Nanobody variants against maleylpyruvate isomerase

The nanobody covers a surface of maleylpyruvate isomerase where helices meet short strands, and where tryptophans and small nonpolar side chains lie among glutamates and arginines. All structures and binding effects described here are inferred by computation, and none is measured.

Target sequence: MSVRDWMDRGTGLFLAAVDGMGDDALDGPTPLPGWTRRHLVAHVHYNAEALRRLVHWAATGQERRMYESADQRAAEIESGARLHPSELRALVHGSARALAADLDALPERAWSHRVVTAQGRTVPAAEIPWMRTREVTVHAVDLDAGVGFGDLPEEVNAALAAEAAGKHAAGGAAAVLAAWLTGRSTEAPDLGPWL

Starting nanobody: QLQLVESGGGLVQAGGSMRLSCAASGFIGNYEAGWHRQAPGKQRELVAKILRFHPIYDDSVKGRFTISRDNTKNTVYLQMNSLKVEDTAVYYCAANRDWSTDEFDYWGQGTQVTVSS

Computed backbone of the complex, before any changes:
């Protein structure tokens, strides 16, 4: 499977989980502190729009950042969480389709154009489908609506595990991870959030 | 340092096919990898590169050449189909660890590809 196929599969899992729950269920909690399912759906919607800004930057050469600020990002999520459920559902479906269309239209030479992530890293535009894959797959699990990591494609889980282990190792957990992953420690470490 | 060794070059008739291999001395999956070529009297030019998840091709080879990566073998491939005399060149494997630049840090010795009419 390509990374684009991963993104499409993860988008399908996320949207099907949202579509399968009633409006009252959207008020329920997620594993993410302070976020209901409405917050999570709003975030996934605005993440698609943020990534579309990066696709536009790659296509045109005109710098567009994912978010103006952390405060603007937080305000969008809170505003989206207050929308009527039917409007929120329409937004998350619409932005997913729009991102897919933008990626389909991206010229071949634009895929190597450098853009800047929300975390300030410079990456080629070719990273955008993976960035979206992470969002829609992990957050499909976070919806707590019957999707687990076992429902994700094996290749996606492999890529998630490799990236998360690399980030935790770089952030000070290298020795603990090395001991656990080599089987020299039998106790799984408490690592905290990846992102 | 990462070492790159090309193989699979040689003589082939126009319209034929050839596969180049680039064996890496370390894990290649963390690298941007690519193929460049240099014809006699010409500047070295990018042929194809594979970003972490996405291949990119020069227009002159698009649809005829395919770059791929096998991380279990630490190998990058260039499948060359419908070869033309103008594809004759030394082909170099290259890799770059840093996503923030387009410059390649590691280069192989090159392998000769000769396309006869």
């Amino acid at each position: 499977m390509s990374v684009r196929d991963w993104m499409d599969r993860g988008t399908g899992l996320f949207l099907a989980a949202v579509d399968g729950m009633g409006d009252d269920a959207l008020d329920g909690p997620t594993p993410l502190p302070g976020w209901t399912r409405r917050h999570l759906v709003a975030h996934v919607h605005y993440n698609a729009e943020a990534l579309r800004r990066l696709v536009h930057w790659a296509a045109t050469g005109q710098e567009r950042r994912m978010y103006e600020s952390a405060d603007q990002r937080a305000a969008e999520i809170e505003s989206g969480a207050r929308l009527h459920p039917s409007e929120l559902r329409a937004l998350v479906h619409g932005s997913a389709r729009a991102l897919a269309a933008d990626l389909d239209a991206l010229p071949e030479r634009a895929w190597s154009h450098r853009v800047v992530t929300a975390q300030g890293r410079t990456v080629p535009a070719a990273e955008i489908p993976w960035m979206r894959t992470r969002e829609v797959t992990v957050h499909a699990v976070d919806l707590d609506a019957g999707v687990g990591f076992g429902d994700l494609p094996e290749e996606v889980n492999a890529a998630l595990a490799a990236e998360a282990a690399g980030k935790h190792a770089a952030g000070g957990a290298a020795a603990v991870l090395a001991a656990w992953l080599t089987g020299r420690s039998t106790e799984a470490p408490d690592l905290g959030p990846w992102l | 340092q990462l070492q790159l060794v090309e193989s699979g070059g040689g003589l082939v008739q126009a319209g034929g096919s050839m596969r180049l291999s680039c064996a890496a001395s370390g894990f290649i999956g963390n690298y941007e990898a690519g193929w460049h070529r240099q014809a006699p009297g010409k500047q070295r030019e990018l042929v194809a590169k594979i970003l972490r998840f996405h291949p990119i091709y020069d227009d002159s080879v698009k649809g005829r050449f395919t770059i791929s990566r096998d991380n279990t073998k630490n190998t990058v491939y260039l499948q060359m189909n419908s070869l033309k005399v103008e594809d004759t060149a030394v082909y170099y494997c290259a890799a770059n660890r840093d996503w923030s630049t387009d410059e390649f840090d590691y280069w192989g010795q090159g392998t000769q590809v000769t396309v006869s009419s």

Residues are numbered sequentially along each chain, without an antibody numbering scheme. The starting binder relies mostly on its CDR2 and CDR3 loops. In CDR2, L51, F53, H54 and I56 cover a largely nonpolar stretch of the target, while R52 pairs with target E127 and E163. CDR3 and E32 of CDR1 gather around target R114. Each mutant is compared with the parent sequence, meaning the best design up to that point.

Mutant 1. F53P scores below the parent sequence. F53 in CDR2 rests against target V3, W6 and W130, whereas the proline mutant cannot be placed reliably on the target. Proline removes the aromatic ring and restricts the backbone, and either change could be responsible.

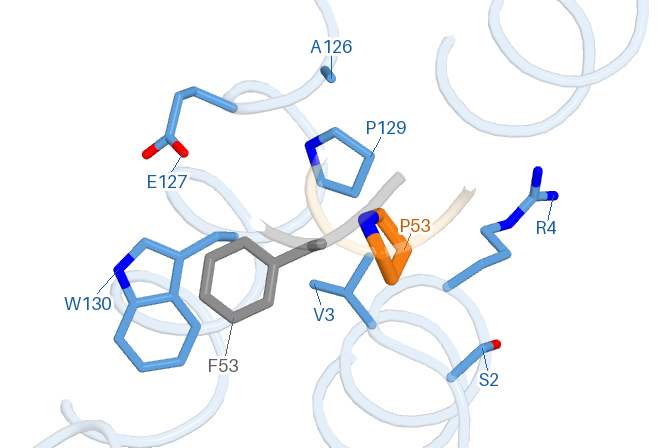
F53P laid onto the earlier design's pose near target V3, A126, E127 and W130, with the old side chain gray, the new one orange and target residues blue. Only one of the repeated predictions is pictured each time, with dashes for its possible hydrogen bonds; the description keeps to bonds found in a majority of the models.

Mutant 2. R52G is expected to reduce affinity. The CDR2 arginine forms salt bridges with target E127 and E163, and with glycine no dependable binding mode emerges. Glycine offers these acids no positive charge and may also loosen the loop.

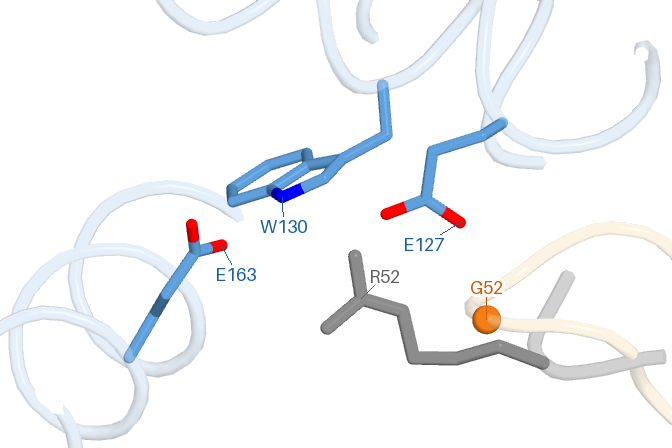
R52G with target E127, W130 and E163.

Mutant 3. Y57L scores about level with the parent sequence, which stays as it is. The backbone hydrogen bond from this CDR2 position to target E108 disappears, as does the salt bridge from framework K62 to the same glutamate. Leucine finds no lasting partner, so these links appear to matter little here.

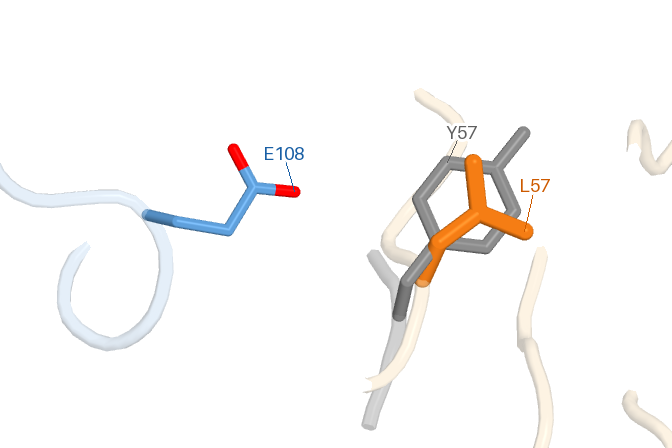
Y57L beside target E108.

Mutant 4. With E32Q, predicted affinity is essentially unchanged, and the edit is not kept. The neutral amide gives up the CDR1 salt bridge to target R114. Meanwhile, a backbone hydrogen bond to that arginine passes from binder W99 to S100, which suggests that CDR3 can hold it in more than one way.

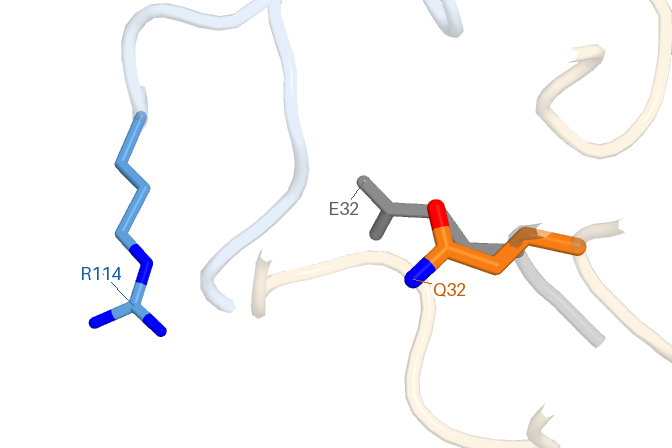
E32Q beside target R114.

Mutant 5. I56F+W99Y is a poorer predicted binder. In the parent sequence, I56 of CDR2 lies against target W111 and S112, while W99 of CDR3 covers target P124 and makes a backbone hydrogen bond to R114. The mutant's position on the target is uncertain. Phenylalanine may crowd its site, or tyrosine may cover too little, but the effects cannot be separated.

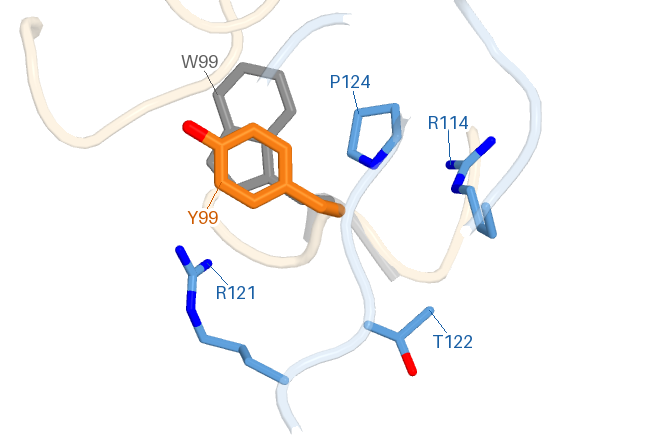
The W99Y edit with target R114, R121, T122 and P124.

Mutant 6. D102E scores above the parent sequence and is carried forward. The CDR3 aspartate forms a salt bridge with target R114, whereas glutamate only brushes target S112, H113 and R114. Glutamate keeps the charge and reaches one methylene farther, but these contacts do not explain the gain.

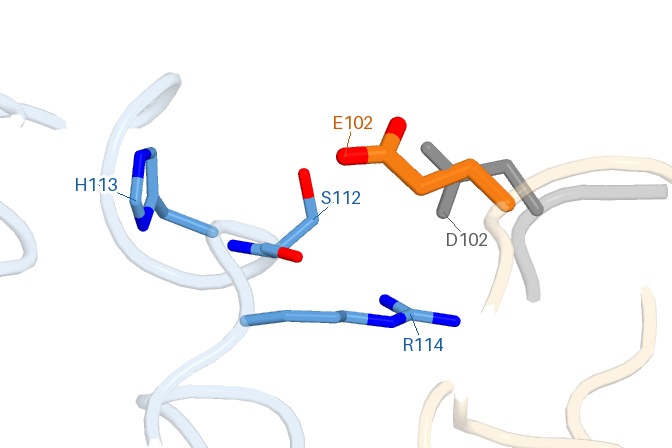
D102E with target S112, H113 and R114.

Mutant 7. The modelled interaction gets weaker with R52K. Arginine's salt bridges to target E127 and E163 give way to glancing contact with target W130 and E163. Binder E32 and W99 also lose their bonds to target R114, and W99 comes away from target E127. Since the charge is the same, the reach and broad hydrogen-bonding head of arginine probably matter.

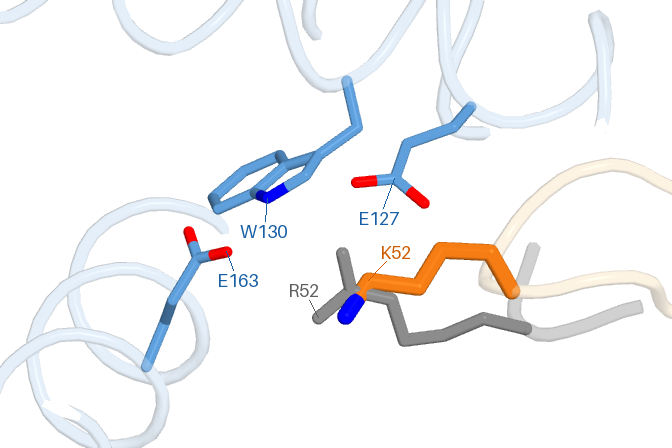
R52K with target E127, W130 and E163.

Mutant 8. L51M+W99R is expected to enhance affinity, and both edits enter the parent sequence. In CDR2, methionine keeps leucine's contacts with target S112, P124 and A126 and adds W111. In CDR3, arginine only grazes the target, giving up tryptophan's backbone hydrogen bond to target R114 and its packing against V123, P124 and E127. Binder F53 also loses touch with target W6. The flexible methionine may outweigh these losses, though this mutant does not isolate it.

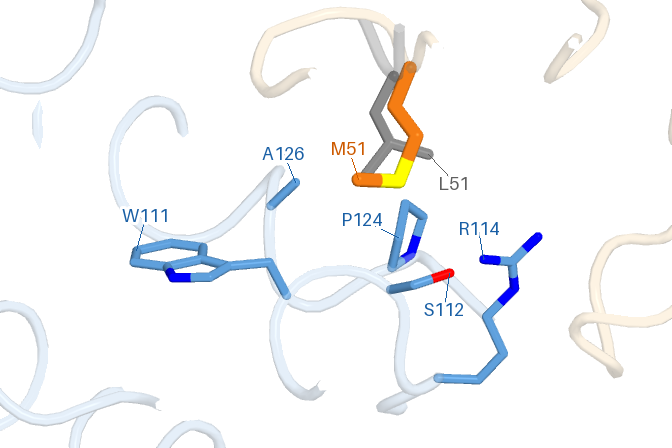
The L51M edit with target W111, S112, P124 and A126.

Mutant 9. F53Y+S100R scores far below the parent sequence. Beforehand, F53 sits against target V3, E127 and W130, and S100 of CDR3 lightly touches target R114 and T122. Afterwards, no convincing complex is predicted. Burying a hydroxyl could be costly, as could bringing a positive charge toward target R114, but neither edit can be singled out.

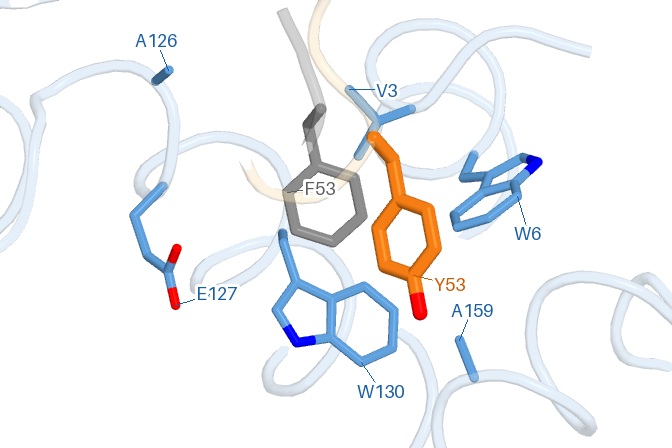
The F53Y edit with target V3, W6, E127 and W130.

Mutant 10. R52W makes a much poorer predicted binder. The mutant has no well-defined placement, so its contacts cannot be read. A bulky, neutral indole cannot replace the salt bridges to target E127 and E163, and it may fit badly between these acids.

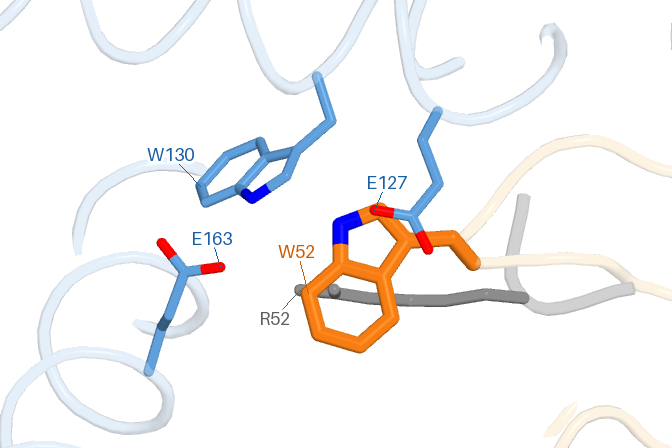
R52W with target E127, W130 and E163.

Mutant 11. R52K, now in a parent sequence carrying M51 and R99, is again expected to reduce affinity. Lysine keeps the salt bridge to target E163 but merely lies against E127 and W130. Binder F53 gains contact with target W6 and A159, while E32 loses its salt bridge to target R114. Binder K49 loses both a hydrogen bond to target S112 and its closeness to the like-charged R114. Both lysine mutants lack the salt bridge from position 52 to target E127, a plausible common cause.

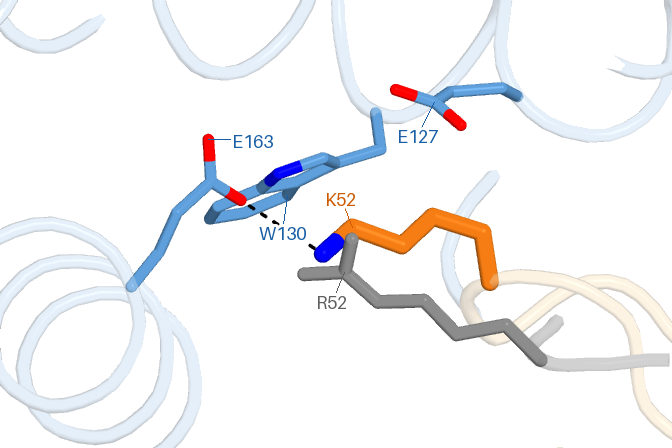
R52K in this background, with target E127, W130 and E163.

Mutant 12. With P55T the modelled interaction gets much stronger, and the edit is kept. Proline and threonine alike make only faint contact with target E108. Elsewhere, binder F53 regains target W6, and E102 gains a hydrogen bond to target S112. The benefit seems indirect: removing the proline ring may let CDR2 settle more comfortably.

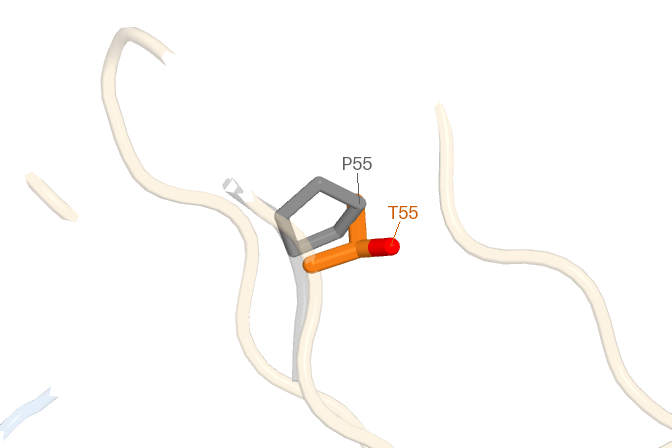
P55T, with no target residue close enough to be drawn.

Mutant 13. R99D scores below the parent sequence. In that sequence's model, R99 now makes a backbone hydrogen bond to target R114 and a salt bridge with E127, whereas aspartate just skims target T122. Binder K49 and E102 lose hydrogen bonds to target S112, and D58 loses its salt bridge with target R109. A short, acidic side chain is probably ill suited to a site beside target E127.

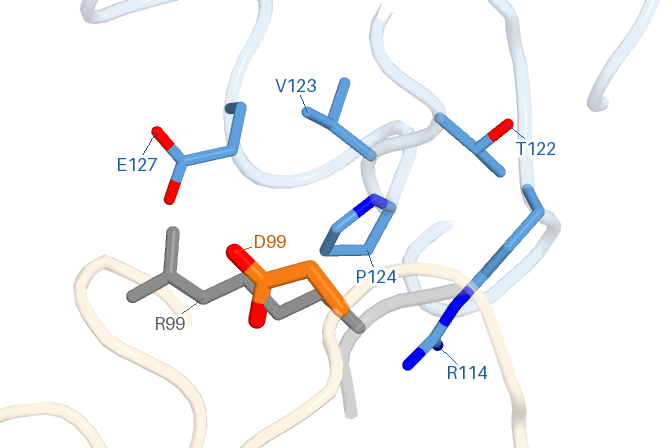
R99D with target R114, T122, P124 and E127.

Mutant 14. R99W gives a better predicted binder, so tryptophan returns to the parent sequence. It keeps the backbone hydrogen bond to target R114 and trades the salt bridge for packing across target V123, P124 and E127. Binder K49 is no longer close to the like charge of target R114, and I56 leaves target S112. A broad ring seems to suit this strand better than a charge does, which also hints that L51M drives the gain in mutant 8.

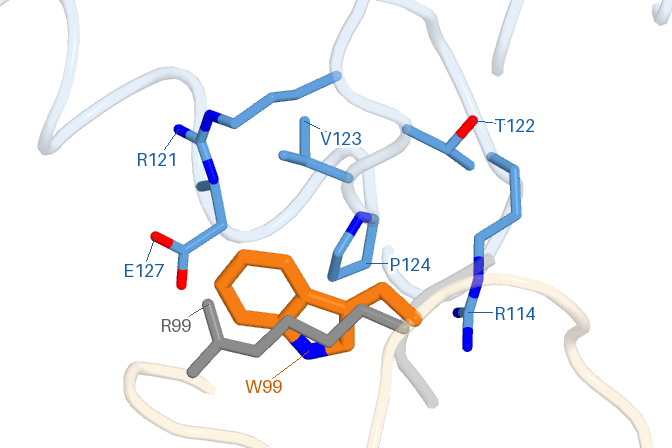
R99W with target R114, V123, P124 and E127.

Mutant 15. For W99Q+E102Q, the modelled interaction gets weaker. Q99 retains the backbone hydrogen bond and contact with target P124, but not V123 or E127. E102 hydrogen-bonds to target S112 and lies along S112, H113 and R114, whereas Q102 bonds to the S112 backbone and rests only on R114. Binder M51 and I56 gain some packing, and K49 again nears target R114. The lost ring, the lost charge or both could account for the decline.

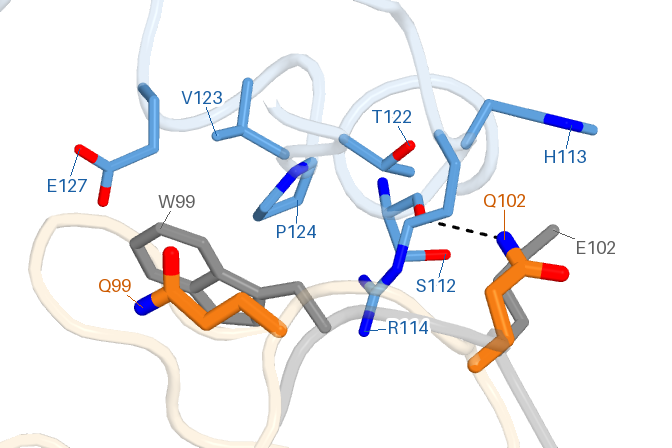
W99Q+E102Q with target S112, H113, R114, V123, P124 and E127.

Mutant 16. M51F+W99Y is expected to reduce affinity sharply. M51 fits against target W111, S112 and A126, and W99 spans target V123, P124 and E127, but the mutant finds no reliable arrangement. A rigid phenyl ring may not fit where methionine can bend. W99Y also appears in mutant 5, but in neither case alone, so its own cost is unknown.

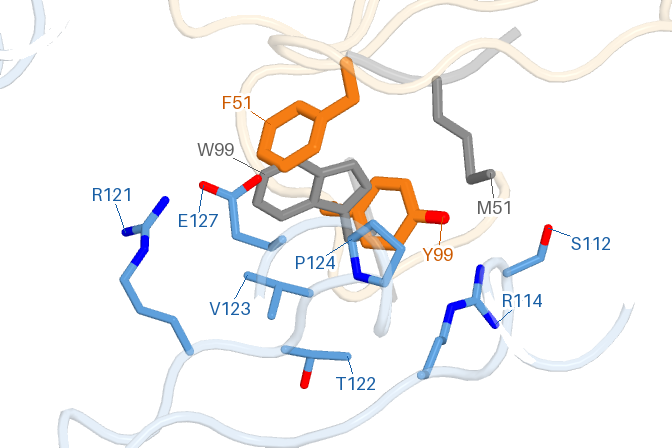
M51F+W99Y with target S112, R114, V123, P124 and E127.

Mutant 17. F53S scores far below the parent sequence. Phenylalanine contacts target V3, W6, E127 and W130, while serine touches V3 and P129 and hydrogen-bonds to the backbone of target A126. Binder R52 now leans on target E127 and W130, but I56, D58 and E102 lose contacts with target E108, R109 and H113, respectively. A new polar bond apparently cannot make up for the ring's fit against the tryptophans.

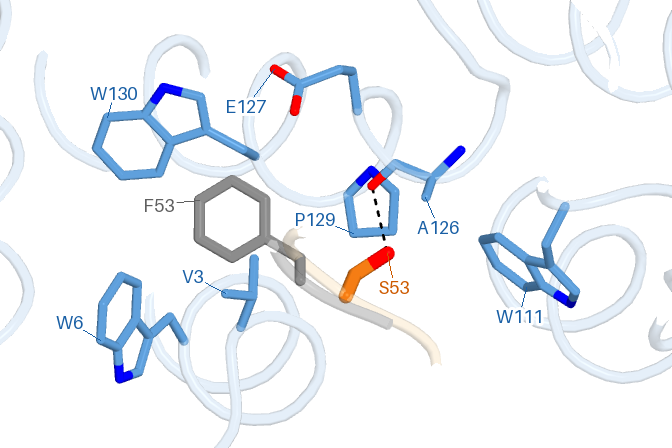
F53S with target V3, W6, A126, P129 and W130.

Mutant 18. N96R is a much poorer predicted binder. The CDR3 asparagine sits at the fringe of target R114, and arginine makes no persistent contact. Binder E32 loses its salt bridge to target R114, while W99 gains packing against that residue. Binder M51 shifts from target W111 to P124, and I56 from target E108 to S112. A large cation here may disturb the arrangement around target R114, since the lost salt bridge alone seems insufficient in view of E32Q.

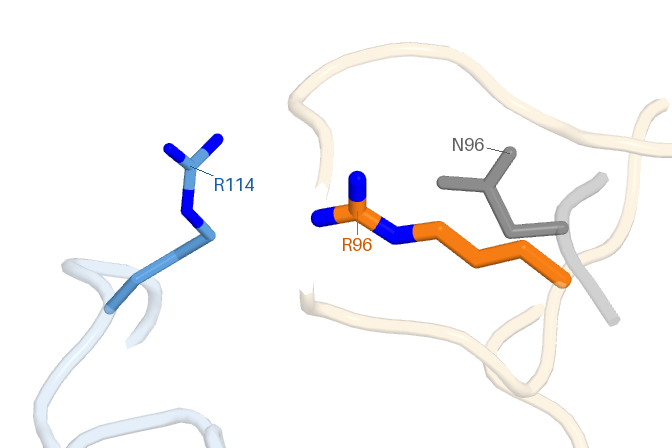
N96R beside target R114.

The best design is mutant 14, which carries L51M+P55T+D102E relative to the start. It scores far above the starting nanobody, and its interface is predicted with confidence.

Final sequence: QLQLVESGGGLVQAGGSMRLSCAASGFIGNYEAGWHRQAPGKQRELVAKIMRFHTIYDDSVKGRFTISRDNTKNTVYLQMNSLKVEDTAVYYCAANRDWSTEEFDYWGQGTQVTVSS

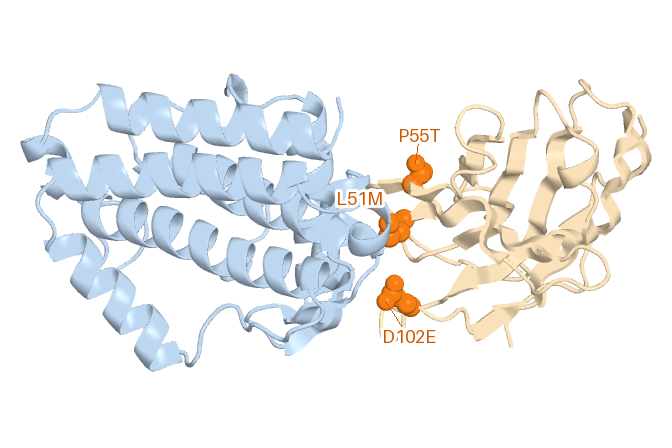
The whole final complex, with the target pale blue, the binder pale orange and the side chains that differ from the start as orange spheres.

Against this target, the predictions favor an interface carried by binder R52, F53 and W99. Position 52 prefers arginine, paired with target E127 and in some models E163, over lysine, glycine or tryptophan. Position 53 calls for a nonpolar aromatic ring against target V3, W6 and W130, and proline and serine both fall short. At position 99, tryptophan spread over target V123, P124 and E127 scores above arginine, which in turn scores above aspartate.

Around these anchors, the models favor threonine over proline at binder position 55, probably for the shape of the loop, and glutamate over aspartate at 102, beside target S112, H113 and R114. A flexible methionine at 51 appears to suit target W111 and A126, although it is never tested alone. Binder E32 and Y57 tolerate the replacements tried. The predictions argue against arginine at 96, near target R114, and against the pairs I56F+W99Y, M51F+W99Y, F53Y+S100R and W99Q+E102Q, within which each edit's share remains unresolved.